The target is the rRNA small subunit methyltransferase F RNA-binding PUA-like domain-containing protein from bacteria.

Target sequence: MATNESRRAVSAYLFARFGIPQAILEPYHLFERKKGWFILRKSEEVKNGAHLKISKVGLRASRKVGHFIKPTTRFIQIFGQFATKAVFQLNMTQLKTLVFEGEVPVDPALEKGYVILKMEDDVILGLGFYINGTIRSQLPGKQIRAEMLE

Starting minibinder sequence: MAKVEFYIFNRTLTDQDIIDFYNKAKELLKKHGKLKVIFKFYDDDEDTFDDNIAEVPSIDDFEEFLGDIIKDVLNPL

Computed backbone of the complex, before any changes:
Amino acid sequence: MATNESRRAVSAYLFARFGIPQAILEPYHLFERKKGWFILRKSEEVKNGAHLKISKVGLRASRKVGHFIKPTTRFIQIFGQFATKAVFQLNMTQLKTLVFEGEVPVDPALEKGYVILKMEDDVILGLGFYINGTIRSQLPGKQIRAEMLE
Amino acid sequence: MAKVEFYIFNRTLTDQDIIDFYNKAKELLKKHGKLKVIFKFYDDDEDTFDDNIAEVPSIDDFEEFLGDIIKDVLNPL
């Protein structure tokens, strides 16, 4: 289980960068493992006392990347709906550029760092990284599919 | 101890996936009596797998573990 300091750092980052309310994470234990953080719903398993020998890791929520906390794509696809800032909506042309060039120039200035990428129909794609007028793709590079461009 | 690995590449499981997991676990539990179950979640960010592991002595325990996976890992909200 993560220390109170480590848990507070992760939840504070998610709130400060993306506006994800800290209350959204309150139902979960946070574990620090393999240079990252996992969440696991607080459960009745402790209450029942009938413990299977479970070595659960839960859902990987983030990794430590240099000095940044990088949320995982899966975490963003699930919890990104609660974000209130650092969210950028791509149009289809921008998505094509991002997928084929690995980056896309964007007009609105953003704060440097990770941004949540979505389409106009509120489909959350994952992360990009904004720096100097450009969003660099953080979408899984191996699985970027051209069919996503329709 | 007998071991089974179930690979999960998508965020959801279909009804057929659940049936297939159940039937495989039931077969192995009948044969071996106790089973180490590993749900291997594909992590496309790193092209690796995150493991969720339990030792289950019965099909009822497998169902409980699978239910926990669905609730806590696949649908944490």

All structures and binding effects described here are computed predictions, not laboratory measurements.

Step 1 applies p.Lys71Gln/p.Leu77Asp to the binder's second helix and C-terminal loop. The starting design cannot be placed reliably on the target, so the old residues have no known partners. Set against the start, the variant is a weaker predicted binder. Its placement is also uncertain, so contacts cannot explain why.

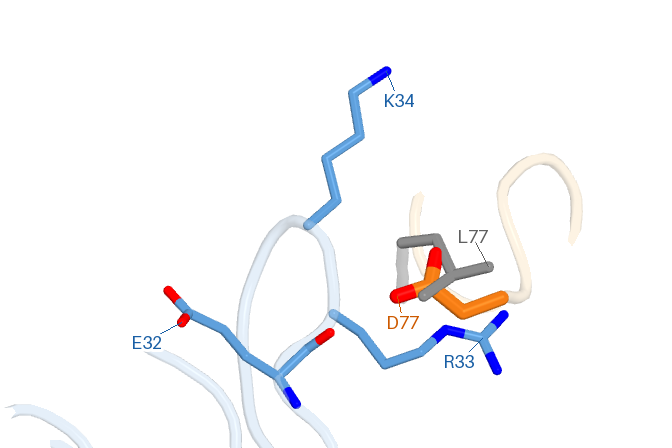
Binder p.Leu77Asp near target Glu32, Arg33 and Lys34, with the old binder overlaid on the new pose, the old side chain gray, the new one orange and target residues blue. Only one of the repeated predictions is pictured each time, with dashes for its possible hydrogen bonds; only those that persist from model to model count as bonds in the text.

Step 2 returns to the start for p.Tyr42Phe/p.Asp51Gly, removing a hydroxyl from strand 2 and a carboxylate from strand 3, again with no known partners. If these replacements are made, binding is likely to be poorer. No dependable complex emerges to suggest a reason, and the start is kept.

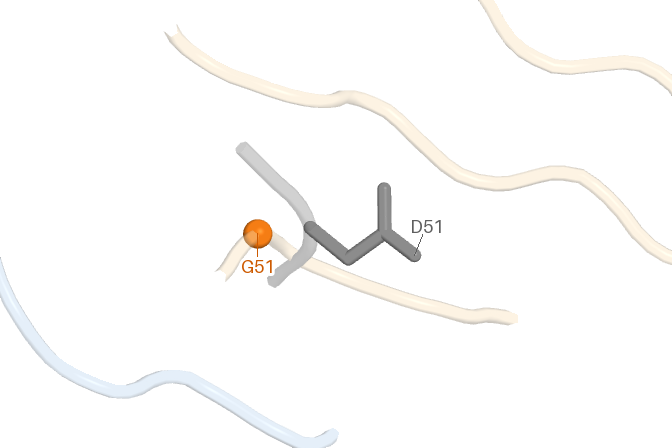
Binder p.Asp51Gly, with no target residue near enough to draw.

Step 3 makes p.Arg11Tyr/p.Glu64Ile, exchanging charged residues of unknown contacts in a loop and helix 2. One would expect this variant to bind far more tightly than the start. The binder now takes a defined position, with its Tyr11 against target Leu59 and Arg74 and its Ile64 against target Leu52. Covering these leucines with nonpolar surface probably helps, though the two contributions cannot be separated. This becomes the best design so far.

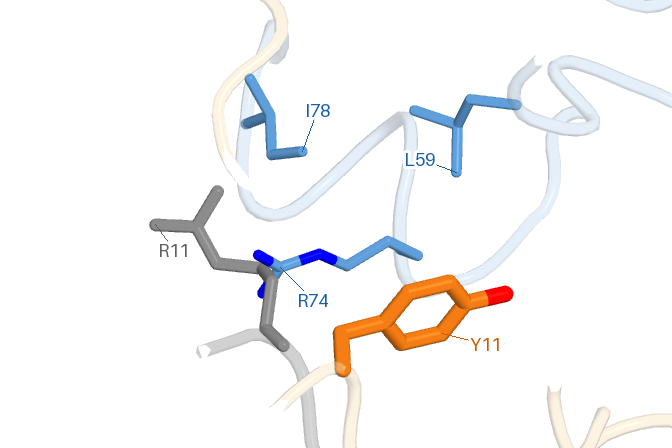
Binder p.Arg11Tyr with target Leu59, Arg74 and Ile78.

Step 4 tries p.Ile53Glu/p.Leu77Ile. In strand 3, binder Ile53 forms backbone hydrogen bonds with target Ser55 and Lys56. Binder Leu77 rests on target Ile78, Phe79 and Phe82, its backbone bonding to Arg41. The pair is predicted to leave binding about as it is, and is not kept. The Ser55 and Arg41 bonds disappear, but the Lys56 pairing survives and isoleucine covers the same hydrophobic patch, which may be enough.

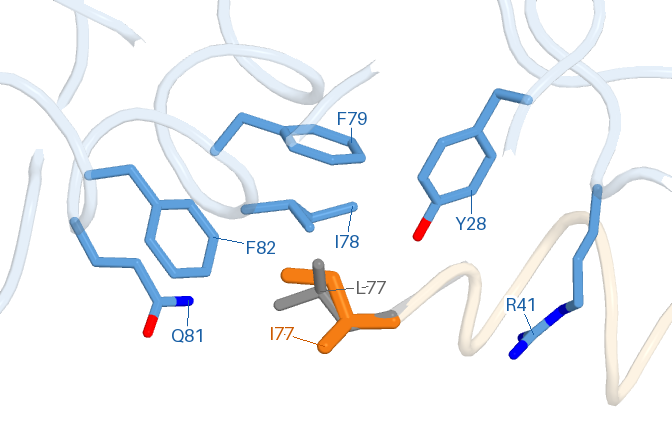
Binder p.Leu77Ile with target Arg41, Ile78, Phe79 and Phe82.

Step 5 introduces p.Asp45Ser/p.Asp68Ile. Binder loop residue Asp45 hydrogen-bonds to target Thr73, while Asp68 in helix 2 has no lasting partner. Set against the best design so far, the variant is a much stronger predicted binder. Its Ser45 bonds to target Thr73 and the Gln138 backbone, and its Ile68 meets target Glu45 and Val46. Binder Glu46 and Asp50 also gain salt bridges to target Lys70 and Arg63, respectively. A better-seated loop, added nonpolar contact or both may be responsible. Both replacements are carried forward.

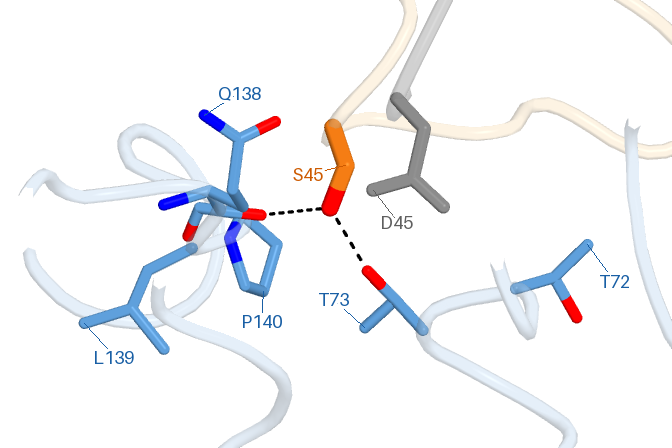
Binder p.Asp45Ser with target Thr73, Gln138 and Pro140.

Step 6 tests p.Ile64Thr/p.Leu77Trp, at the binder residues covering target Leu52 and the Ile78, Phe79 and Phe82 patch. With these replacements, binding is likely to be far poorer than for the best design so far. Threonine still reaches target Leu52 but offers less nonpolar surface, and tryptophan only grazes target Tyr28 and Ile78. Its ring may be too large to settle where leucine sits.

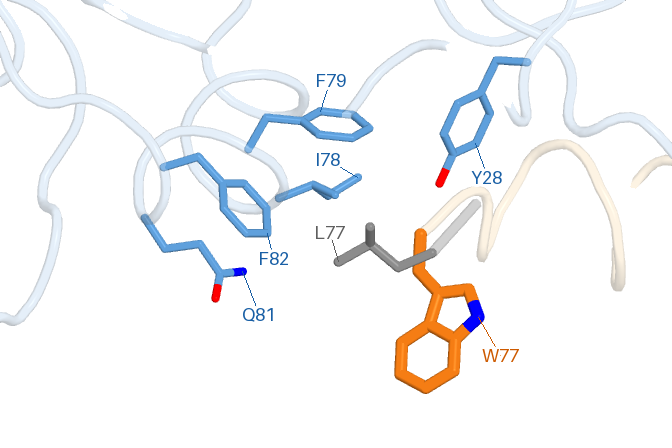
Binder p.Leu77Trp with target Tyr28, Ile78, Phe79 and Phe82.

Step 7 makes p.Asn52His/p.Val73Arg. Binder Asn52, in strand 3, touches target Val57 and bonds to the Gly58 backbone, while binder Val73, in helix 2, lies against target Gly58 and Leu59. One would expect the variant to bind much more weakly than the best design so far. Histidine preserves the asparagine's contacts, but arginine finds no stable partner. A long, charged side chain probably suits valine's nonpolar site badly, although histidine may share the cost.

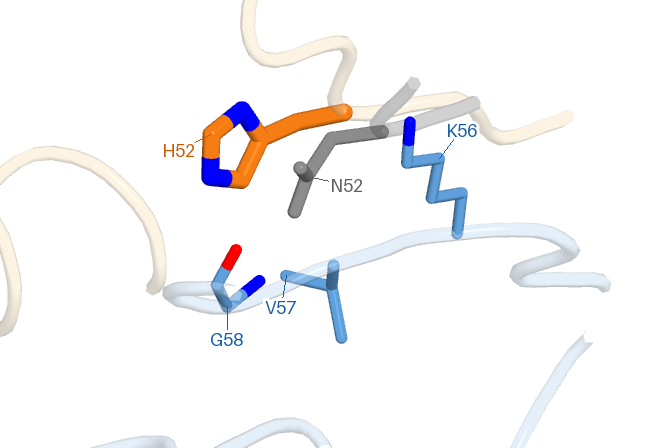
Binder p.Asn52His with target Lys56, Val57 and Gly58.

Step 8 applies p.Asp61Glu/p.Phe65Tyr to helix 2. Binder Asp61 hydrogen-bonds to target His51 and touches Leu52, and binder Phe65 leans on target Ile54. This conservative pair weakens predicted binding. Both new residues retain those contacts, and tyrosine also reaches target Leu52. Elsewhere, binder Ser45 loses its bond to target Gln138 while other bonds form, so the contacts offer no clear explanation.

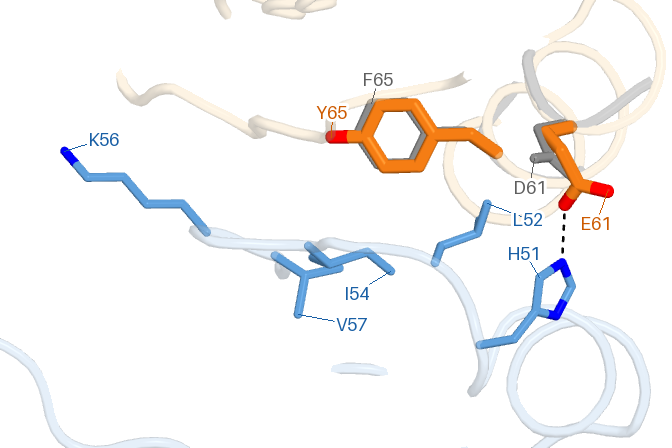
Binder p.Asp61Glu/p.Phe65Tyr with target His51, Leu52 and Ile54.

Step 9 alters two loops with p.Ser45Ile/p.Pro76Trp. Binder Ser45 bonds to target Thr73 and Gln138, while binder Pro76 sits on target Leu59 and Ile78 with a backbone bond to Tyr28. Against the best design so far, the variant is a much weaker predicted binder. Isoleucine touches target Thr73 and Pro140, and tryptophan adds target Ile39 and Phe79, but both positions lose their hydrogen bonds. The salt bridge from binder Asp43 to target Arg63 also goes, suggesting that added bulk displaces polar contacts.

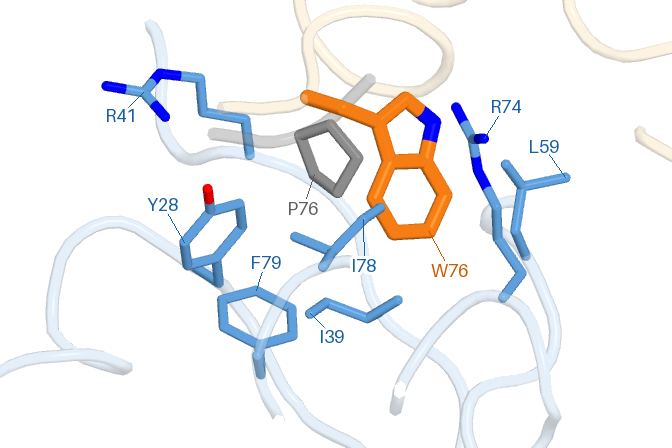
Binder p.Pro76Trp with target Tyr28, Ile39, Leu59, Ile78 and Phe79.

Step 10 tries p.Ile53Glu/p.Leu77Phe, revisiting the strand beside target Ser55 and Lys56 and the tail on the hydrophobic patch. If both replacements are made, binding is likely to be poorer. Glutamate keeps the backbone pairing and adds a salt bridge to target Lys56, but phenylalanine holds only target Ile78, and binder Asp44 lets go of target Lys142 and Gln143. Since the same glutamate is tolerated alongside isoleucine in step 4, phenylalanine is the likelier cause, though the parent designs differ.

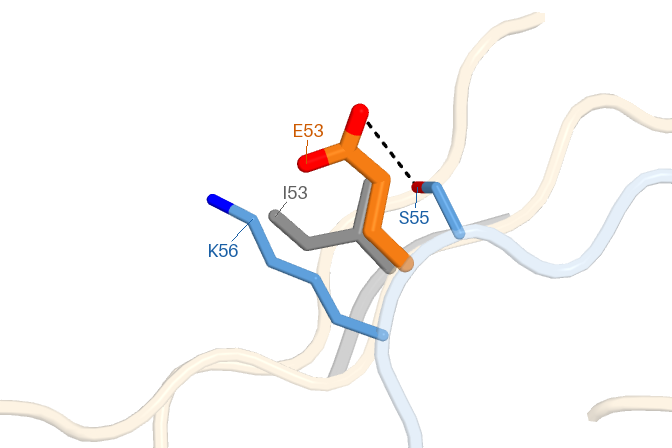
Binder p.Ile53Glu with target Ser55 and Lys56.

Step 11 introduces p.Glu46Lys/p.Ile68Thr. Binder loop residue Glu46 lies along target Arg63 and pairs with Lys70, while binder Ile68 contacts target Glu45 and Val46. One would expect far weaker binding than from the best design so far. Lysine forfeits the salt bridge and puts a positive charge beside target Arg63, and threonine retains only target Val46. Repulsion and reduced nonpolar contact plausibly both contribute.

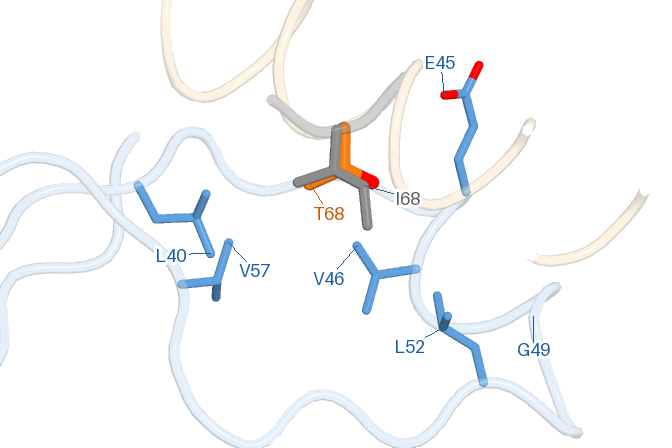
Binder p.Ile68Thr with target Glu45 and Val46.

Step 12 makes p.Ser45Phe/p.Asp50Lys, replacing the serine that bonds to target Thr73 and Gln138 and the strand 3 aspartate that bridges target Arg60 and Arg63. This pair greatly weakens modelled binding. Phenylalanine touches target Thr73, Pro140 and Gln143 without hydrogen bonding, and lysine sits near the like-charged target Arg60. As in step 11, charge reversal beside an arginine is a likely cost, here perhaps compounded by crowding in the loop.

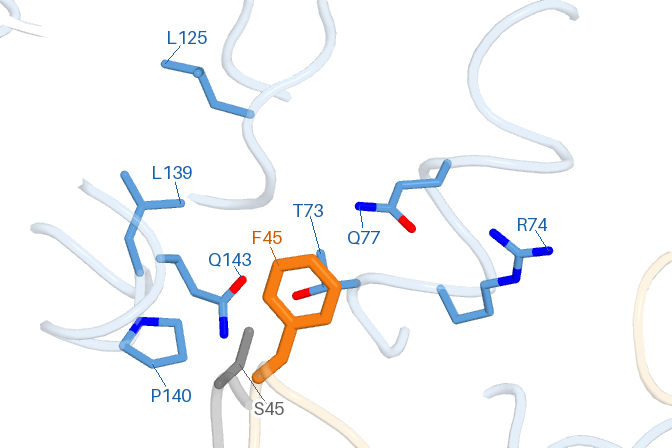
Binder p.Ser45Phe with target Thr73, Pro140 and Gln143.

Step 13 tests p.Asn52Val/p.Pro76Leu. Binder Asn52 bonds to the target's Gly58 backbone, and binder Pro76 contacts target Tyr28, Leu59 and Ile78. Compared with the best design so far, the variant is a far weaker predicted binder. It can no longer be positioned reliably, so its contacts are unknown. Valine's inability to form a side-chain hydrogen bond and the loss of proline's rigidity are possible reasons.

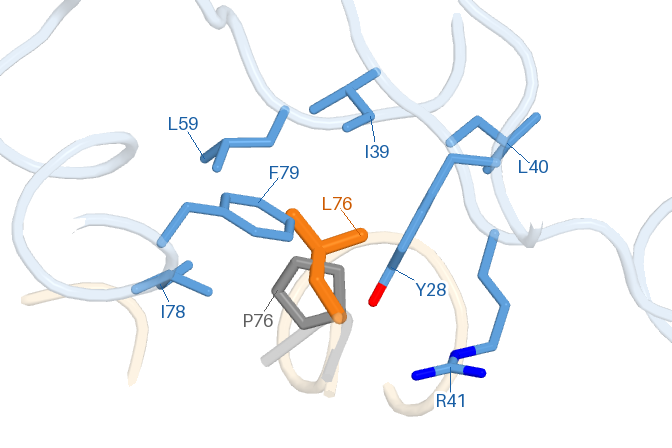
Binder p.Pro76Leu with target Tyr28, Leu59 and Ile78.

Step 14 removes neighbouring acids with p.Glu46Asn/p.Asp47Leu. Binder Glu46 engages target Arg63 and Lys70, whereas binder Asp47, in strand 3, only brushes target Lys142. With these replacements, binding is likely to be poorer. Asparagine makes just a glancing contact with target Lys142, and leucine has no consistent partner. Losing the salt bridge to target Lys70, and that from binder Asp43 to target Arg63, probably accounts for the decline.

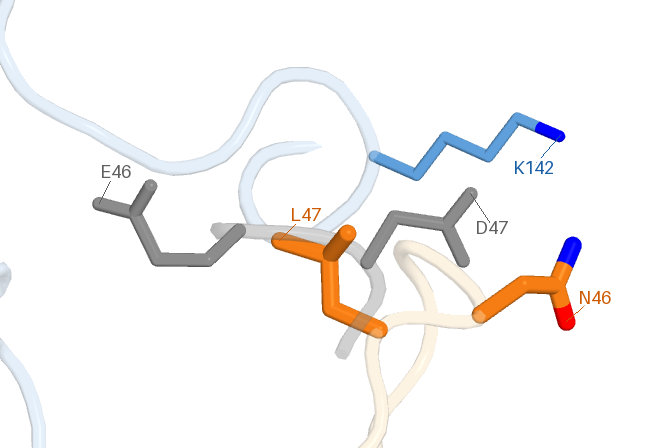
Binder p.Glu46Asn/p.Asp47Leu near target Lys142, with the old binder overlaid on the new pose.

Step 15 applies p.Glu46Trp/p.Asp51Glu, changing the same partner of target Lys70 and a strand 3 aspartate that skims target Lys56. One would expect the variant to bind more weakly than the best design so far. Binder Glu51 now forms a salt bridge with target Lys56, but tryptophan settles on nothing, and binder Asp43 and Asp44 lose contacts. The new bridge apparently cannot offset the disturbed loop.

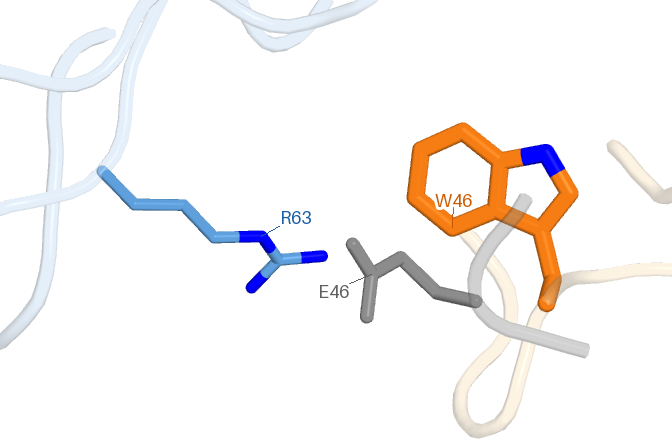
Binder p.Glu46Trp near target Arg63, with the old binder overlaid on the new pose.

Step 16 tries p.Asp61Asn/p.Phe65Leu, where the binder's aspartate meets target His51 and Leu52 and its phenylalanine meets target Ile54. This helix 2 pair weakens predicted binding. Asparagine keeps the aspartate's contacts, but leucine leaves target Ile54 and scarcely reaches Leu52. The smaller side chain is a plausible cause, although the lost charge may matter too.

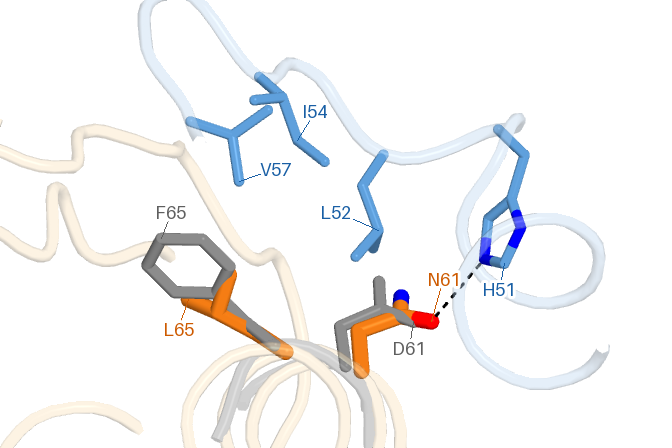
Binder p.Asp61Asn/p.Phe65Leu with target His51, Leu52 and Ile54.

The best design overall is that of step 5, carrying p.Arg11Tyr/p.Asp45Ser/p.Glu64Ile/p.Asp68Ile. Its interface is modelled with confidence, and it is predicted to bind far better than the start.

Final sequence: MAKVEFYIFNYTLTDQDIIDFYNKAKELLKKHGKLKVIFKFYDDSEDTFDDNIAEVPSIDDFEIFLGIIIKDVLNPL

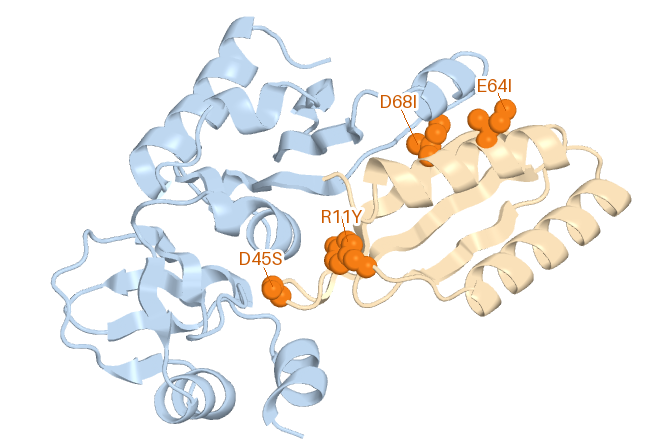
The whole final complex, with the target pale blue, the binder pale orange and side chains that differ from the start as orange spheres.

Against this target, the predictions favor nonpolar side chains of the right size on nonpolar surfaces: binder Tyr11 and Val73 on target Leu59, and binder Ile64, Phe65 and Ile68 on target Leu52, Ile54 and Val46, respectively. In the binder's tail, they favor Pro76 followed by leucine or isoleucine over target Ile78, Phe79 and Phe82.

They also favor acids at binder positions 43, 46 and 50, facing the basic cluster of target Arg60, Arg63 and Lys70. Compact polar side chains at binder Asp44, Ser45 and Asn52 reach the target's backbone, while strand 3 pairs with the stretch from target Lys53 to Lys56.

Because the replacements come in pairs, lessons about single positions remain inferences. Within that limit, the predictions disfavor positive charge at binder positions 46, 50 and 73, bulky residues at 45 and 76, aromatic rings at 77 and threonine at 64 or 68. They also give no reward for new contacts that come at the expense of those made by binder Asp43 and Asp44.